The target is a bacterial four-helix bundle protein.

Target sequence: MQNFTLYQKIDDMSNYLFPVVERFPKSEKFALCTQIKNCVHTMIMNVIRMQKIHPKNIREKLRWARETDCRLEMLQHFIRHAHSRRYLSNKRLRLITEKLVELGRIIGGLIRRFSGAHS

Starting minibinder sequence: DDDEEEDEEEGEGDTEPEKELRKAQRKFNRLIKKAEKNDDWSGKMQQKLLKAAKEVRRAEKEVEKAKAAQ

Structure prediction before any mutation:
Amino acid sequence: MQNFTLYQKIDDMSNYLFPVVERFPKSEKFALCTQIKNCVHTMIMNVIRMQKIHPKNIREKLRWARETDCRLEMLQHFIRHAHSRRYLSNKRLRLITEKLVELGRIIGGLIRRFSGAHS
Amino acid sequence: DDDEEEDEEEGEGDTEPEKELRKAQRKFNRLIKKAEKNDDWSGKMQQKLLKAAKEVRRAEKEVEKAKAAQ
């Protein structure tokens, strides 16, 4: 269920985010816009990969949870750059931030679970 | 288009909900500028940004409630 929830949250974010980045200047079509979309699509692929990995192979599930976390950090980097270039309003940055932090909480929970940690 | 509404910083005659919205918006914007200046995107800073973003959303809802009650 957590992988399904994570998939849904990434999909929800992409439904908001992709139309927004498509409004960036055309000079960014093959730069920041593509970089953001690729980060999100890689996160989706990593979640699907985790779902298809054998349930007892916790080591590989953890690897891909960490890869998803790495891509989330990259996405946050690109969002900050888009905002600094004034492609994103403060309002849109706030909405994206809520979605990104929620994703971070979910991914962090998966990493803790796969690592055997309890909190 | 969204930016024009978010960048208004001053309103001496605003209602109480509008004052609270402006205050919350300024707080979020200051945190963003601080994070950018220091290149600080740690988990602690992200929590501060999330909290500030939620305060803006709540204040927006209070302004909408006040308008609907008129």

All structures and binding outcomes here are computer predictions, not measurements.

## Variant 1: Glu60→Asp

Glu60→Asp, in helix 2 of the binder, is predicted to weaken binding relative to the starting design, which is the first template. Glu60 forms a salt bridge with target Arg94. Aspartate keeps the charge but is one methylene shorter, and the model cannot place this variant on the target with confidence. The likely problem is reach, though aspartate is also less suited to a helix. The template keeps Glu60.

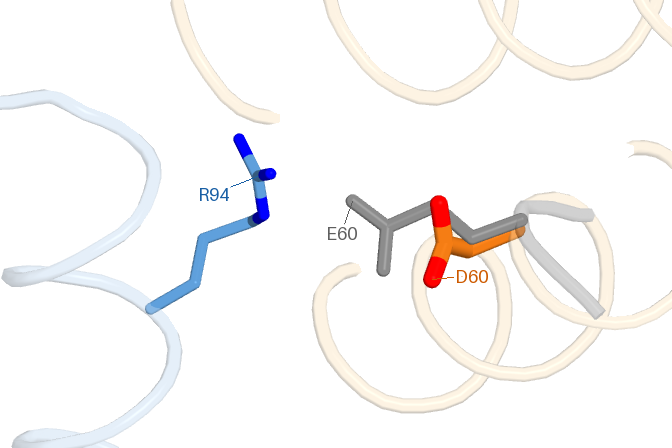
Glu60→Asp laid onto the template's pose beside target Arg94, with the old side chain gray, the new one orange and target residues blue. Only one of the repeated predictions is pictured each time, with dashes for its possible hydrogen bonds; the text goes by what most predictions agree on, which may be fewer bonds.

## Variant 2: Glu5→Pro

With Glu5→Pro in place, the binder is expected to roughly match the template. Position 5 lies in the binder's acidic N-terminal loop, and neither residue holds a lasting contact with the target. The pose shifts, but removing a charge and restricting the backbone here brings no evident advantage. The mutation is not kept.

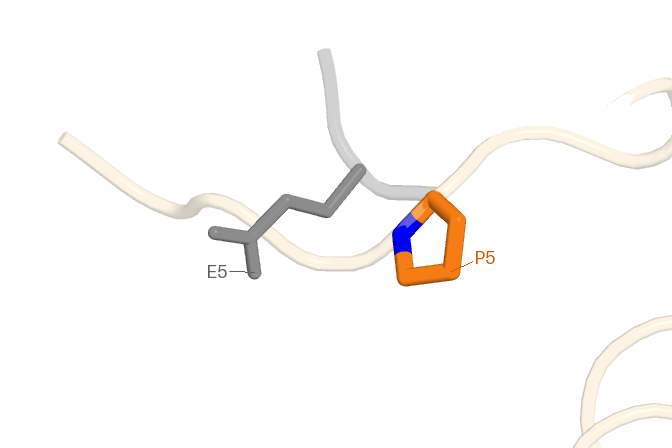
Glu5→Pro in the binder, with no target residue near enough to be drawn.

## Variant 3: Ile32→Tyr/Glu60→Asp

Ile32→Tyr/Glu60→Asp probably leaves the binder holding the target less tightly. In the template, Ile32 on helix 1 rests against target Leu93, while Glu60 pairs with target Arg94. The variant has no reliable pose from which to read new contacts. Glu60→Asp is unfavorable alone and could account for the loss, so this result says little about the tyrosine. Neither mutation is carried forward.

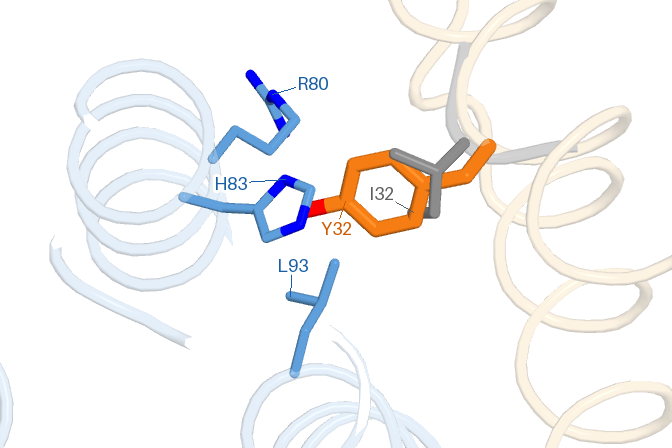
Ile32→Tyr laid onto the template's pose, with target Arg80, His83 and Leu93.

## Variant 4: Asp2→Ala

Adding Asp2→Ala to the binder should make little difference to binding. Asp2, in the N-terminal loop, forms a salt bridge with target Arg92 that alanine cannot make. The result suggests that this ion pair contributes little, as is common for exposed charges on a flexible end. The variant's placement is uncertain, however, so that reading is tentative. Asp2 stays.

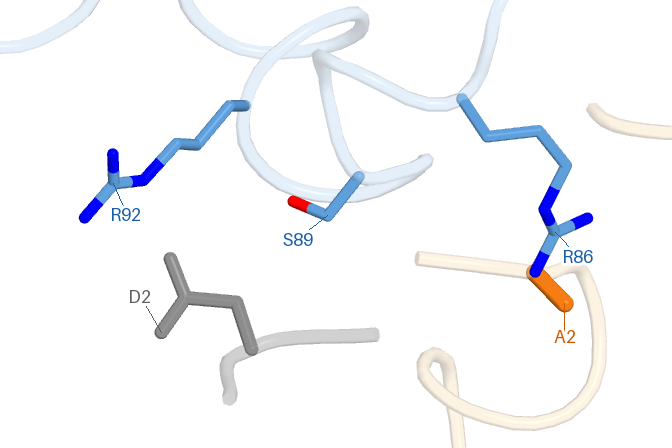
Asp2→Ala laid onto the template's pose, with target Arg86, Ser89 and Arg92.

## Variant 5: Phe28→Ile

For the binder in complex with the target, Phe28→Ile is predicted to reduce affinity. Phe28, on helix 1, lies against target Arg94, and a flat aromatic ring is a good partner for arginine's long chain and planar charged group. Isoleucine is still hydrophobic, but it is smaller and branches close to the backbone. No dependable complex emerges with it, which suggests that the ring's size or shape matters. The template retains Phe28.

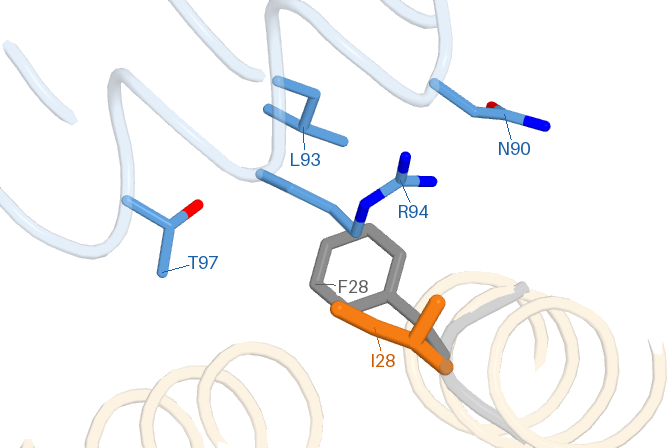
Phe28→Ile laid onto the template's pose, with target Asn90, Leu93, Arg94 and Thr97.

## Variant 6: Gln47→Glu/Leu50→Ala

For the Gln47→Glu/Leu50→Ala variant, predicted binding improves greatly. Both positions are on the binder's helix 2. Gln47 has no persistent partner, whereas Glu47 forms a salt bridge with target Arg105. Leu50 lies against target Glu98 and Val101, and the smaller Ala50 keeps only the Val101 contact. Elsewhere, binder Glu5 now leans on target Lys91 and pairs with Arg94.

The new acid complements a basic target surface, and alanine may let the helix settle closer without pressing a leucine against charged Glu98. Because the mutations arrive together, neither can be given the credit. This variant becomes the template.

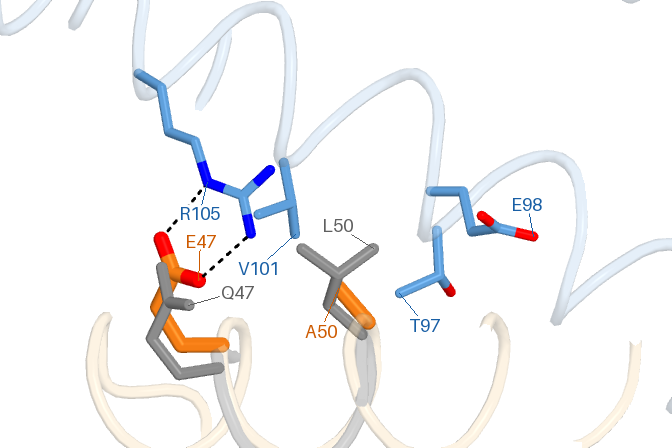
Gln47→Glu/Leu50→Ala, with target Thr97, Glu98, Val101 and Arg105.

## Variant 7: Glu5→Asp

Glu5→Asp, in the binder's N-terminal loop, is predicted to leave binding about as it is. The shorter acid gives up the contacts with target Lys91 and Arg94 and only grazes Ser89 and Asn90. Neighboring binder Glu6 takes over the salt bridge to Arg94. A loop so rich in acids can apparently substitute one for another, which would explain the tolerance. The template keeps Glu5.

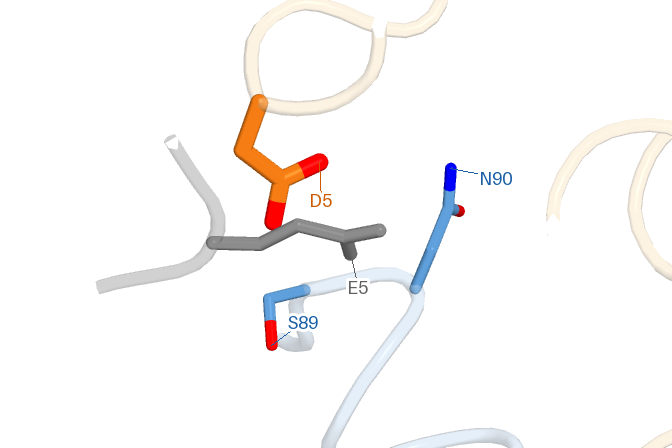
Glu5→Asp, with the old binder laid onto the new pose near target Ser89 and Asn90.

## Variant 8: Val56→Ala

With Val56→Ala in place, the binder is predicted to outperform the template. Valine and alanine at this helix 2 position both sit against target Arg94, so a change of partners does not explain the gain. Alanine favors helices more than β-branched valine does, and it may also leave more room for the arginine. Ala56 is carried into the new template.

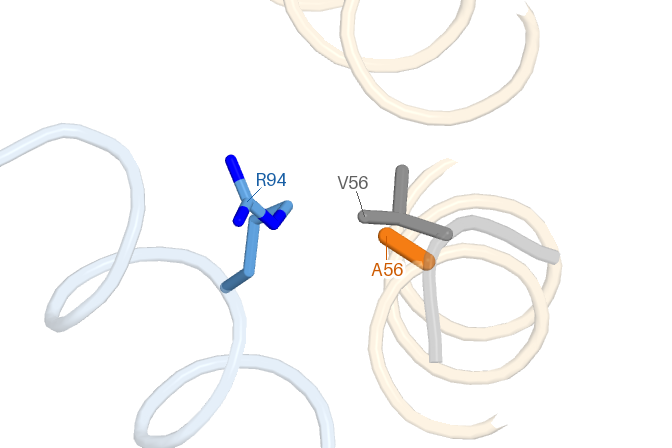
Val56→Ala beside target Arg94.

## Variant 9: Ala53→Gln

Ala53→Gln probably leaves the binder holding the target far less tightly. Ala53, about a turn from position 56 on helix 2, fits against target Arg94 and Glu98. With glutamine there, the model finds no convincing arrangement of the complex. The helices seem to approach so closely that a methyl group fits but a long polar side chain would push them apart. Ala53 is retained.

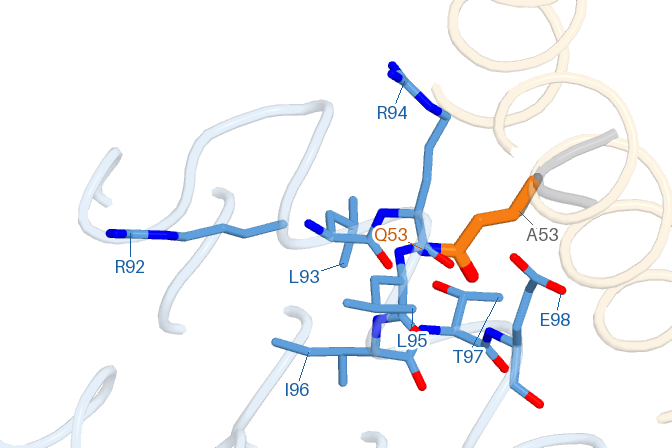
Ala53→Gln laid onto the template's pose, with the target stretch from Arg92 to Glu98.

## Variant 10: Gln46→Glu/Glu60→Ala

Adding Gln46→Glu/Glu60→Ala to the binder should make binding much weaker. In the template, Gln46 on helix 2 only brushes target Gln76, Arg80 and Val101, while Glu60 makes its salt bridge with Arg94. The variant cannot be positioned reliably.

Losing the Glu60 carboxylate is a plausible cause, in line with the result for aspartate there. A new charge at position 46, near nonpolar Val101, could also be costly, and the two effects cannot be separated. Both mutations are dropped.

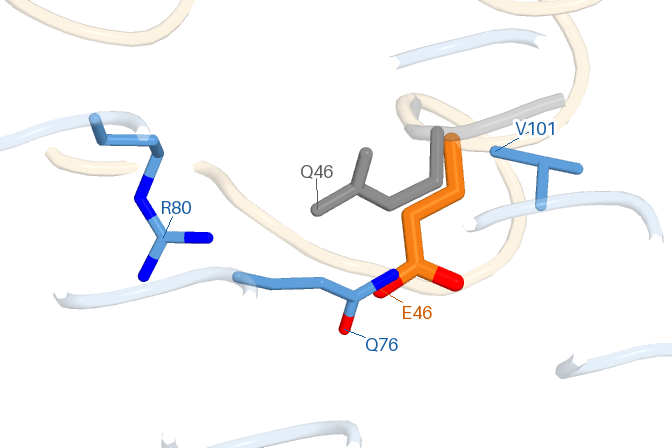
Gln46→Glu laid onto the template's pose, with target Gln76, Arg80 and Val101.

## Variant 11: Ile32→Tyr

For the binder in complex with the target, Ile32→Tyr is predicted to enhance affinity. Tyrosine keeps the helix 1 contact with target Leu93, and its ring may cover that hydrophobic side chain more fully. In the N-terminal loop, binder Asp3 also gains a salt bridge with target Arg92.

The result points to Glu60→Asp as the liability in variant 3, although the template has changed since then. A useful mutation can be hidden by the one it is paired with. Tyr32 joins the template.

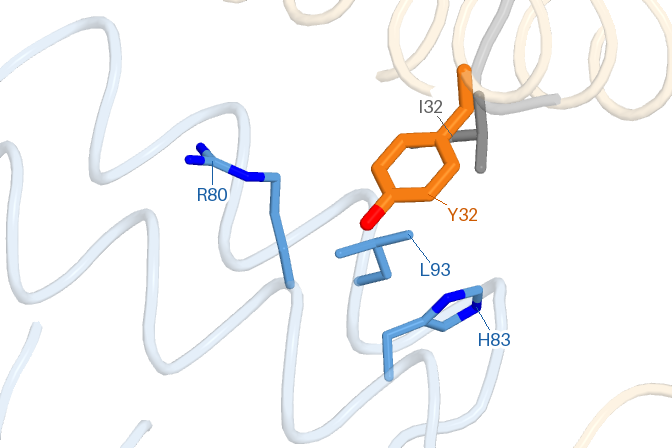
Ile32→Tyr, with target Arg80, His83 and Leu93.

## Variant 12: Asp7→Asn/Tyr32→Trp

For the Asp7→Asn/Tyr32→Trp variant, binding probably remains much the same. Loop position 7 has no regular target partner with either residue. Trp32 maintains the contact with target Leu93 and extends to Arg80, and binder Gln46 gains a hydrogen bond to target Gln76. These additions bring no net predicted benefit. Position 32 appears to accept either large aromatic residue, provided the loop mutation is not masking a difference. The template keeps Asp7 and Tyr32.

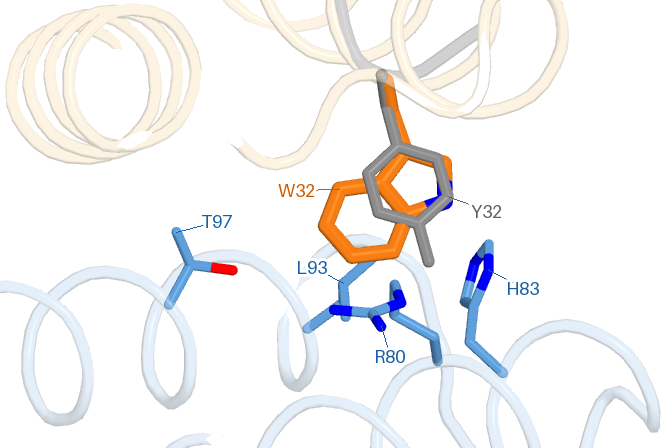
Tyr32→Trp, with target Arg80, His83, Leu93 and Thr97.

## Variant 13: Lys27→Glu

Lys27→Glu, in helix 1 of the binder, is predicted to leave binding essentially unchanged. Although it is next to Phe28 in sequence, position 27 does not engage the target with either charge. Extra negative charge might be expected to suit such a basic surface, but without a partner in reach it seems to do little. Lys27 remains.

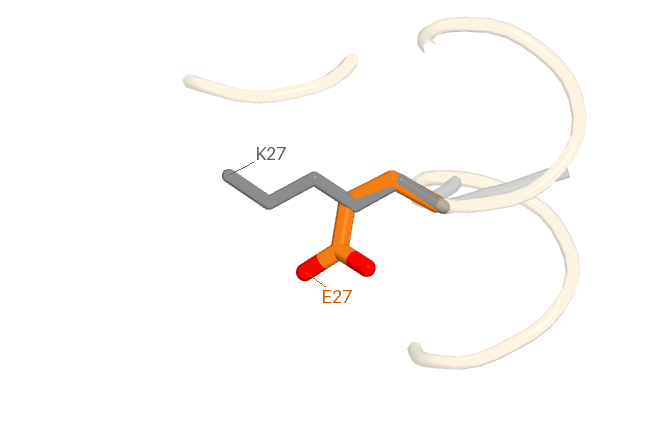
Lys27→Glu in the binder, with no target residue close enough to appear.

## Variant 14: Glu36→Lys

With Glu36→Lys in place, the binder is expected to perform on a par with the template. Glu36, on helix 1, hydrogen-bonds to target His83 in the starting design but has no stable partner in the current template. Lysine makes only glancing contact with target Ser84.

Farther away, binder Asp3 loses its salt bridge with target Arg92, and binder Glu60 switches from target Arg94 to Lys91, lying against it and pairing with its charge. Glu60 may therefore need a basic partner without requiring one in particular. The mutation is not adopted.

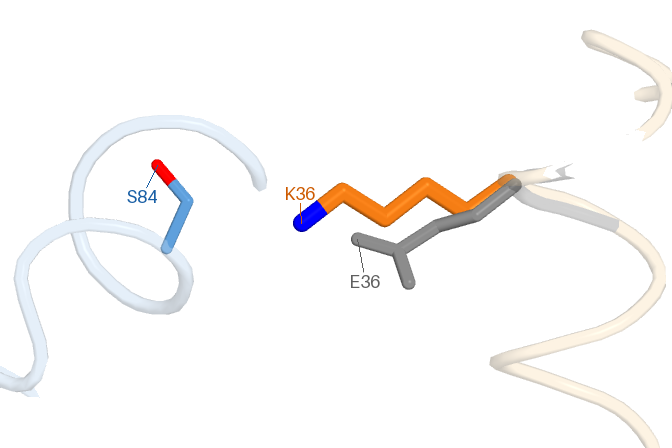
Glu36→Lys near target Ser84.

## Variant 15: Gln46→Met/Glu47→Gln

Gln46→Met/Glu47→Gln probably leaves the binder holding the target about as tightly as before. On helix 2, Met46 replaces glutamine's light contacts with nonpolar packing against target Val101. Gln47 loses the salt bridge to target Arg105 and just skims Val101.

The hydrophobic gain may offset the electrostatic loss, or both may be small. Either way, the Arg105 pairing looks dispensable in this setting, which cautions against attributing the gain in variant 6 to Glu47 alone. The template keeps Gln46 and Glu47.

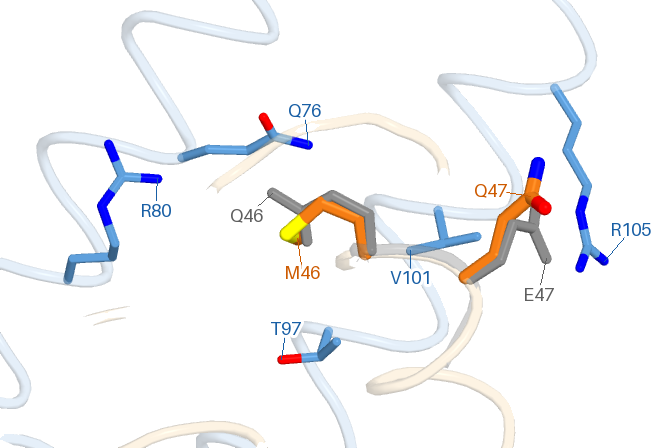
Gln46→Met/Glu47→Gln, with target Gln76, Arg80, Thr97, Val101 and Arg105.

## Variant 16: Asp3→Ser

Adding Asp3→Ser to the binder should leave binding little different. In the template, Asp3 forms salt bridges with target Arg23 and Arg92 and also rests against Arg92. Serine sustains none of these contacts. As at positions 2 and 5, the loop's ion pairs appear to add little, perhaps because they are exposed to solvent and easily exchanged. Asp3 stays.

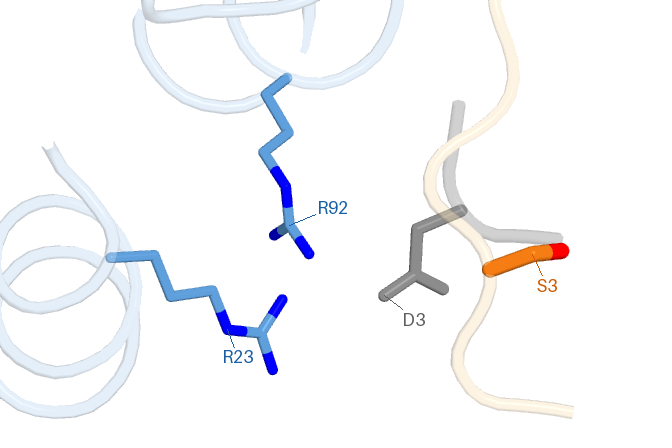
Asp3→Ser, with target Arg23 and Arg92.

## The final design

The best design is variant 11, which differs from the start by Ile32→Tyr/Gln47→Glu/Leu50→Ala/Val56→Ala. It is predicted to bind far better than the starting design, and its interface is modelled with confidence.

Final sequence: DDDEEEDEEEGEGDTEPEKELRKAQRKFNRLYKKAEKNDDWSGKMQEKLAKAAKEARRAEKEVEKAKAAQ

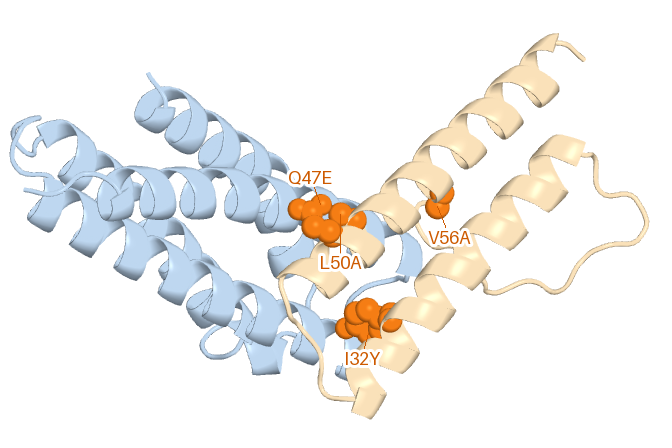
The whole final complex, with the target pale blue, the binder pale orange and the side chains that differ from the start as orange spheres.

## What the predictions favor

The predictions favor a binder built around the target's helical stretch from Leu93 to Arg105, with Arg94 at the center of the contacts. On binder helix 1, they favor aromatic side chains: Phe28 against target Leu93, Arg94 and Thr97, and Tyr32 against Leu93. Tryptophan appears acceptable at position 32 but offers no clear gain.

On helix 2, they favor small side chains along the contact face: Ala53 against target Arg94 and Glu98, Ala56 against Arg94, and Ala50 against Val101. The evidence for Ala50 comes only from its pairing with Glu47.

Charged residues flank this core. Binder Glu60 has the best support, and it seems to need glutamate's length to reach target Arg94 or Lys91. Binder Glu47 pairs with target Arg105, though Met46 with Gln47 is predicted to do about as well. Binder Arg57 pairs with target Glu98, and binder Trp41 lies against target Arg80. Both contacts appear in the starting and final designs, but neither is tested by mutation.

The predictions argue against shortening Glu60, replacing the Phe28 ring with isoleucine, putting a long side chain such as glutamine at position 53, returning to valine at position 56, or combining Glu46 with Ala60. They show little return from the mutations tried in the N-terminal loop or from charge reversals at positions 27 and 36. Close fit between the helices appears to matter more to this target than additional salt bridges at the edges.